Student: The target is UPF0215 protein AYL29_003370: MLAVEDGVFTIDRRLLDKAFLVGVLMHYDTVEKIFIDIIEVDGLDATEKVLSFINKSKPLDLVLLHGIPYAGFNLIDADGVYSLTGYPIICVLDRKPDMANVLKALKSKFTDWCERFNILKKQGEPVEVVLDGRLVLSIYGIDLETALQTLKAITFLGKTPEPLRVARLIAKGLPPPSLVKGSL

The starting design is a 69-residue minibinder: SRRVFRVFVDGRLVVEVETVGNLITITLHVPARLVLEVFESLGEEFERKGKLDGPLDESIADNFDRVLN

The two are predicted to dock like this:
């Protein structure tokens, strides 16, 4: 399964306009591949980077996302990824988003706020569950019972599924891309 | 351009690193623990050295996720 996390970024518009995106391909507790690419802070390019990770991750059975927003308001279109690839997707959140405040923030910051808000609306109503702790799920192409069985089988430490825990550990080990301006 | 780096230890391939543009793909041929320890060490080093390259007053800022989640 492939897990995706974003790296460190800042909202200082003069200094940092990029963040890393990290993908980790795992088979149970074994890391097979690590993907590292660059996304725009508040951009719309995270979805295409996830698709590129998926293309290098075959055979693949599942995609794990840590929510929809990455590097600020760079929103991964999880419904679109599922529709294009046919791979099930589980978005794991810590809590339900306050959609009124999200909409207010989008309108104040972006001229394309309608397009961005539509990505968020496609996730539907996230479901709160209790496994090894409280989680909030948005799921695509998989039923809730199967998703819960899967998450339980791959959660070894605390409440965070192992692939997402590993992806976050790697992402935190990277500097902001602005310190290496122009690419790796 | 595409570049490939291979790391060997005692004649065995350990890690293969491919770069295409900004995309880095790391293929592991050993348990990930050693690779994860390297990333943990790099993260600690970057926290110290990030301030040596110049001021990033807002180098680690709250992201959209904390507002939404």
């Amino acid at each position: 399964m492939l897990a995706v996390e974003d790296g460190v970024f800042t909202i200082d518009r003069r200094l940092l306009d990029k963040a890393f995106l990290v993908g980790v391909l795992m088979h149970y507790d074994t890391v097979e591949k690590i993907f590292i690419d660059i996304i725009e802070v508040d951009g719309l390019d995270a979805t295409e980077k996830v698709l590129s990770f998926i293309n290098k991750s075959k055979p693949l059975d599942l995609v794990l996302l840590h929510g929809i927003p990455y590097a600020g308001f760079n929103l991964i279109d999880a419904d679109g990824v599922y529709s294009l690839t046919g791979y099930p997707i589980i978005c794991v959140l810590d809590r339900k988003p306050d959609m009124a405040n999200v909409l207010k923030a989008l309108k104040s910051k972006f001229t394309d706020w309608c397009e961005r808000f539509n990505i968020l609306k496609k996730q539907g109503e996230p479901v709160e569950v209790v496994l090894d702790g409280r989680l909030v799920l948005s799921i695509y192409g998989i039923d809730l019972e199967t998703a819960l069985q899967t998450l339980k089988a791959i959660t070894f430490l605390g409440k965070t599924p192992e692939p997402l825990r590993v992806a976050r550990l790697i992402a935190k080990g990277l500097p902001p891309p602005s310190l290496v301006k122009g690419s790796l | 351009s595409r570049r490939v780096f291979r790391v060997f230890v005692d004649g065995r391939l350990v890690v293969e690193v491919e770069t295409v543009g900004n995309l880095i793909t790391i293929t592991l041929h050993v348990p990930a623990r050693l690779v994860l320890e390297v990333f943990e060490s790099l993260g600690e080093e970057f926290e110290r050295k990030g301030k040596l390259d110049g001021p990033l007053d807002e180098s680690i800022a709250d992201n959209f996720d904390r507002v939404l989640n």

How does it sit?

Tutor: Its third strand pairs with a target strand, binder I24 and I26 making backbone hydrogen bonds to target I36 and I34. Its first helix lays L36 and F39 on a hydrophobic patch around target I170. All structures and outcomes here are computed, not measured.

Student: The first step is L28R/G50D/F64W. Binder L28 meets target V31 and E32, G50 has no steady partner, and F64 rests on target P69, F73 and V102. True or false: this should outperform the start.

Tutor: False; it is predicted to do far worse, with no reliable placement. Charge at 28 or bulk at 64 might disrupt hydrophobic contacts, but neither is isolated.

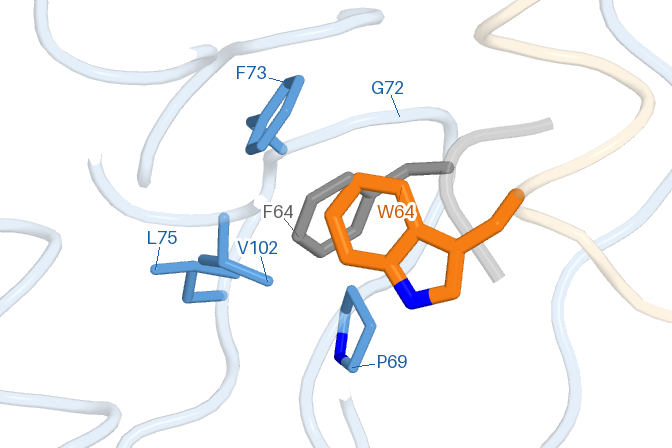
F64W overlaid on the earlier pose near target P69, F73 and V102, with the old side chain gray, the new orange and target residues blue. Each close-up shows one of several predicted models, with close polar atoms joined by dashes; some don't hold up in repeat predictions, and the text doesn't count them.

Student: Binder H29, in a loop, has no steady contact. Is H29S favourable or unfavourable?

Tutor: Favourable in the prediction, and it becomes the running best. S29 only grazes target T30 and V31, but the pose shifts, and binder V30 and A32 gain backbone bonds to target V31 and D29. A smaller residue may let the loop extend the pairing.

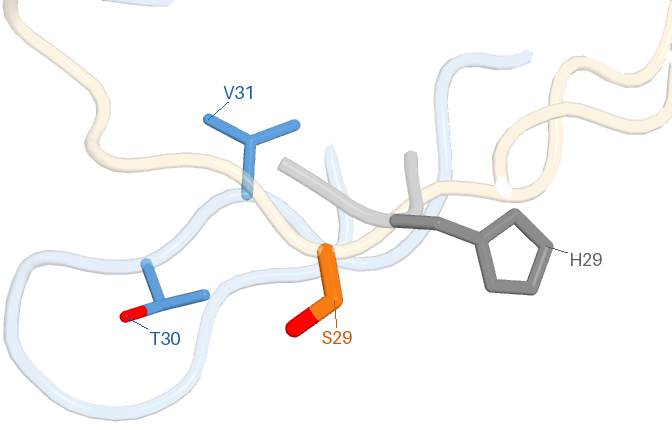
H29S beside target T30 and V31.

Student: Binder L52 skims target R168, F64 lies against target P69, F73, P97 and V102, and R66 against target F9. Is binding worse or better with L52S/F64H/R66Y?

Tutor: Neither; predicted binding is about unchanged, so these are dropped. In a shifted pose, Y66 hydrogen-bonds to target D42 and K109, while H64 leaves its hydrophobic patch and S52 has no partner. Gains may offset losses.

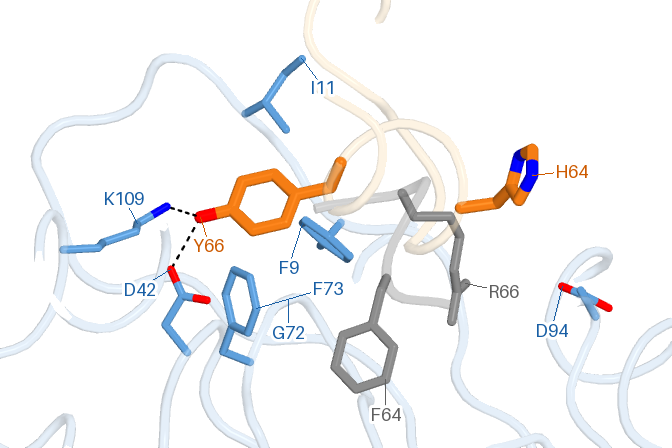
R66Y and F64H with target F9, D42, F73, D94 and K109.

Student: Binder S1 and P55 lack steady contacts, and V30 bonds to target V31's backbone. With S1H/V30L/P55T, would the binder hold on more firmly?

Tutor: Yes, far more firmly by prediction, making this the running best. T55 reaches target K181, L30 keeps the backbone bond, and H1 stays free. The pose shifts, bringing binder F39 onto target I34 and breaking binder E18's salt bridge to target K56. Better seating may explain it, though no single mutation can take credit.

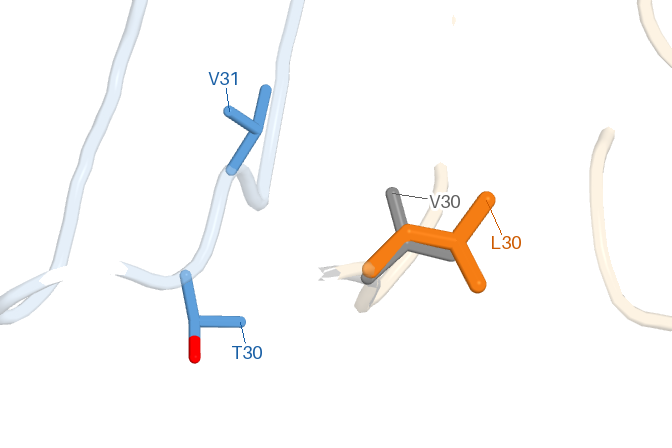
V30L beside target T30 and V31.

Student: Binder N22 touches target I38, L30 pairs with target V31, and L56 rests on target F20 and L174. True or false: N22H/L30D/L56K should outperform the running best.

Tutor: False; the prediction is far worse, and no dependable pose emerges. Replacing two leucines with charged residues plausibly costs hydrophobic packing.

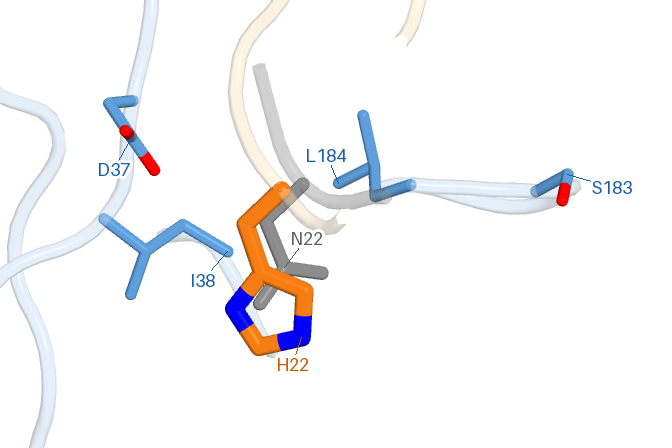
N22H near target I38, S183 and L184.

Student: Binder I24 pairs with target I36, L28 lies along target V31 to I34, and F39 contacts target I34, I36, I170 and L174. Is I24F/L28G/F39I favourable or unfavourable?

Tutor: Strongly unfavourable, as modelled, with the binder's position uncertain. Glycine removes a well-packed side chain and loosens the backbone, though either other mutation could contribute.

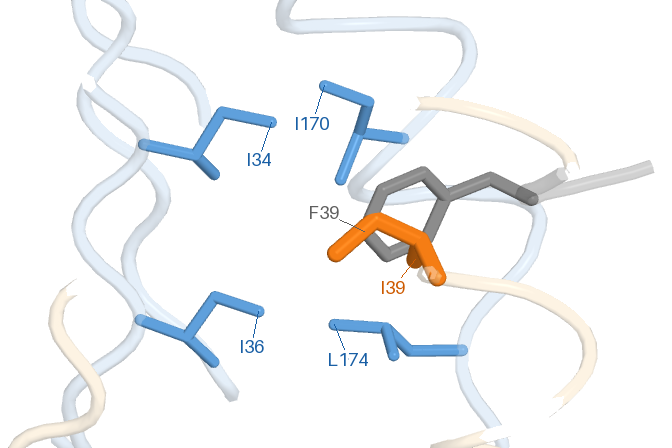
F39I among target I34, I36, I170 and L174.

Student: Is binding worse or better with F39M alone, in that same patch?

Tutor: Neither; it is computed to be about the same. M39 retains only target I170, so the ring's wider reach seems dispensable.

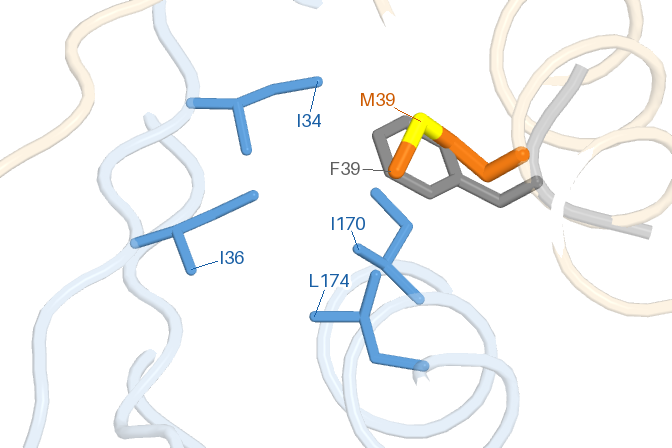
F39M among target I34, I36, I170 and L174.

Student: Would F39Y, keeping a ring there, hold the target more firmly?

Tutor: No, the expected hold is about as firm as before. Y39 touches target I34, I170 and L174, and its hydroxyl apparently adds nothing. F39 stays.

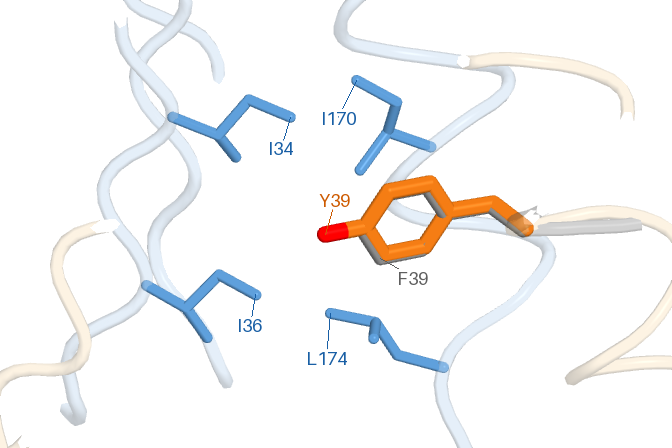
F39Y among target I34, I36, I170 and L174.

Student: Binder T25, on the pairing strand, leans on target F35. True or false: T25Q should outperform the running best.

Tutor: False; the two are predicted to tie. Q25 keeps target F35 and adds K33, suggesting room for a longer polar side chain but no reward.

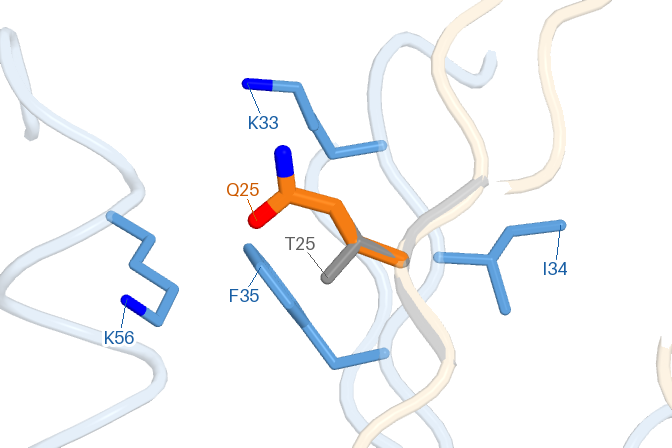
T25Q beside target K33 and F35.

Student: Binder L30 and A32 make backbone bonds to target V31 and D29, and P31 brushes that aspartate. Is L30V/P31A/A32S favourable or unfavourable?

Tutor: Very unfavourable in the prediction, which finds no convincing pose. Valine at 30 is tolerated in earlier designs, so losing the rigid proline or altering the helix start is the likelier cause.

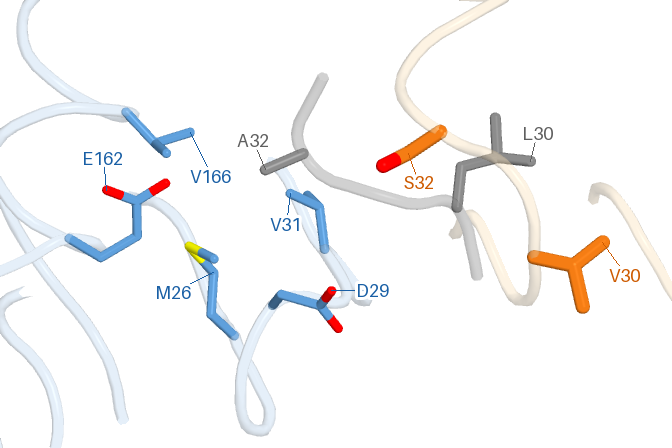
A32S and L30V overlaid on the earlier pose near target D29 and V31.

Student: Binder T27 touches target K33, L30 pairs with target V31, and F46 sits on target P175 and L179. Is binding worse or better with T27H/L30I/F46W?

Tutor: Neither, by prediction. W46 adds target P176 and I30 keeps its bond, but H27 makes only glancing contact, and binder L28 loses its backbone bond to target E32. These effects may cancel.

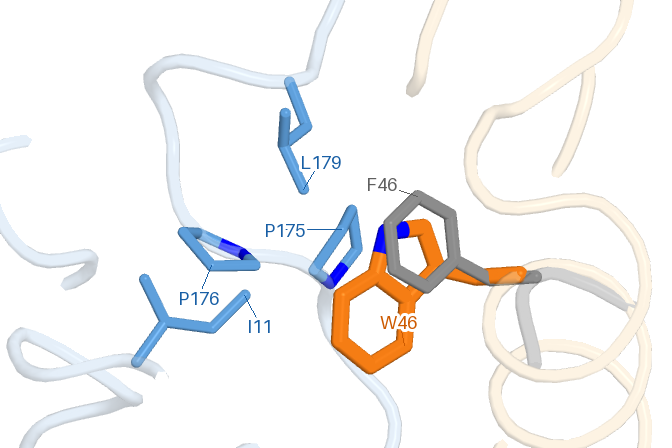
F46W near target P175, P176 and L179.

Student: Binder L23, on the strand, contacts target F35, D37, F53 and K56. Would L23R give a firmer hold?

Tutor: No, the modelled hold is much the same. R23 keeps target D37 and F53 and hydrogen-bonds to target S52. Its long stem probably stands in for leucine at this partly polar site.

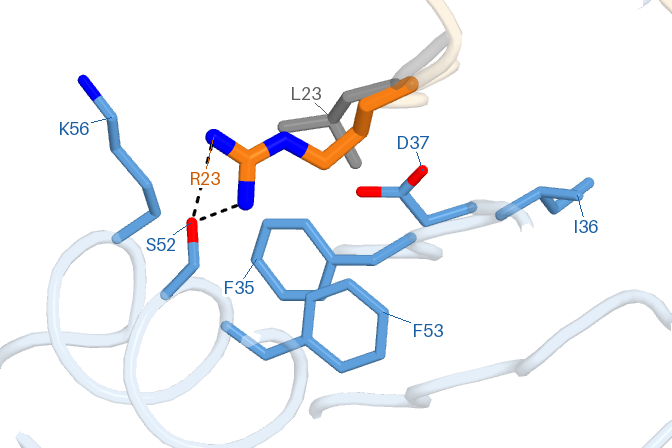
L23R with target D37, S52 and F53.

Student: Binder L23 and L30 sit as before, and V35 touches target V31 and I170. True or false: L23V/L30H/V35M should outperform the running best.

Tutor: False; it is predicted to fall far behind, without a trustworthy pose. Shortening 23, making 30 polar or crowding 35 could each be responsible.

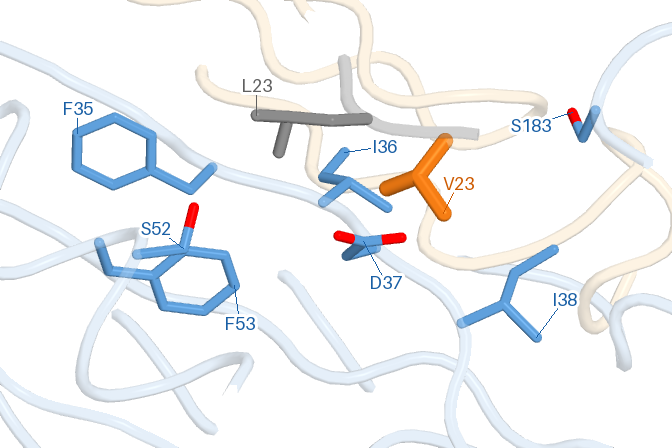
L23V overlaid on the earlier pose near target F35, D37 and F53.

Student: Binder N22 touches target I38, F39 occupies its hydrophobic patch, and G43 makes a backbone bond to target G173. Is N22H/F39Y/G43E favourable or unfavourable?

Tutor: Neither; the prediction looks neutral. H22 adds target L184 and a bond to target S183's backbone, Y39 loses target I36, and E43 rests on target G173 without the bond. Tolerance of H22 here suggests that L30D or L56K causes the earlier collapse.

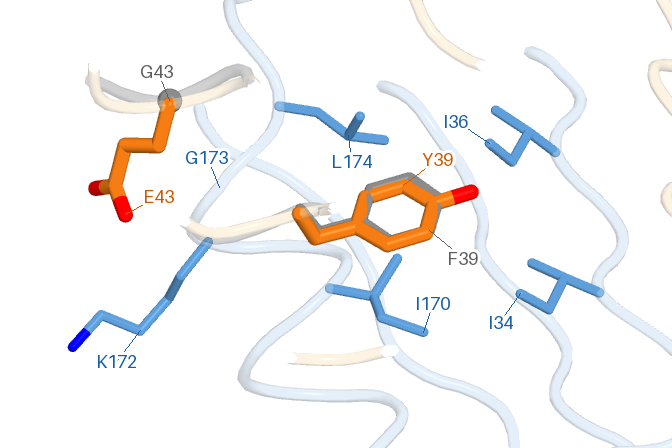
F39Y and G43E near target I34, I170, G173 and L174.

Student: Binder L36, in the first helix, lies against target V166 and L169. Is binding worse or better with L36F?

Tutor: Neither; computed binding hardly moves. F36 keeps only target L169, so the larger ring seems to find no extra room to fill.

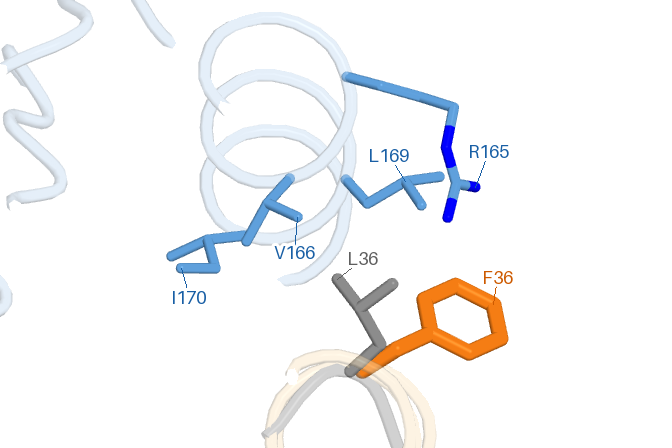
L36F near target V166 and L169.

Student: Would L30I alone, at the backbone bond to target V31, hold on more firmly?

Tutor: No, about as firmly, by prediction. The bond persists, and binder T27 gains a hydrogen bond to target K33. Either aliphatic side chain appears to support this loop.

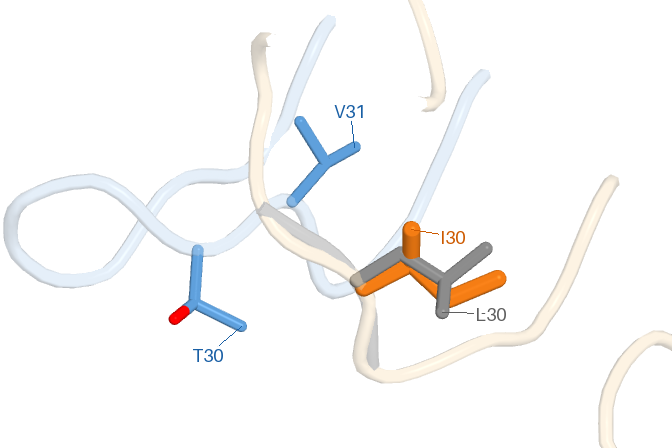
L30I beside target T30 and V31.

Student: Which design is best overall?

Tutor: The one carrying S1H/H29S/V30L/P55T, with a confidently modelled interface and far better predicted binding than the start: HRRVFRVFVDGRLVVEVETVGNLITITLSLPARLVLEVFESLGEEFERKGKLDGTLDESIADNFDRVLN

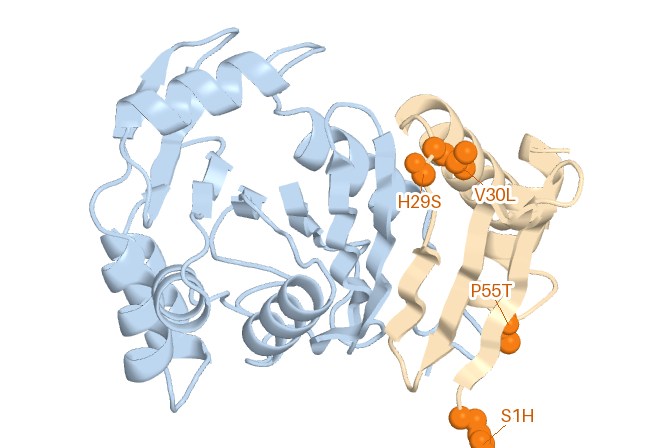
The final complex, with the target pale blue, the binder pale orange and side chains differing from the start as orange spheres.

Student: What does this target want from a binder?

Tutor: The predictions favour backbone pairing from binder I24 through A32 along target I36 back to D29. That stretch does well with leucine at 28, a small serine at 29, leucine or isoleucine at 30, and P31 and A32 retained. Hydrophobic binder V35, L36, F39, F46 and L56 cover the target surface from V166 to L179, while binder T55 reaches target K181.

Binder position 39 accepts phenylalanine, tyrosine or methionine, and 23 accepts leucine or arginine, but added bulk at 25 or 36 brings no predicted gain. The predictions disfavour combinations that strip or charge L28, put polar residues at 30 or 56, or alter the turn at 31 and 32, although each warning comes from several mutations made together.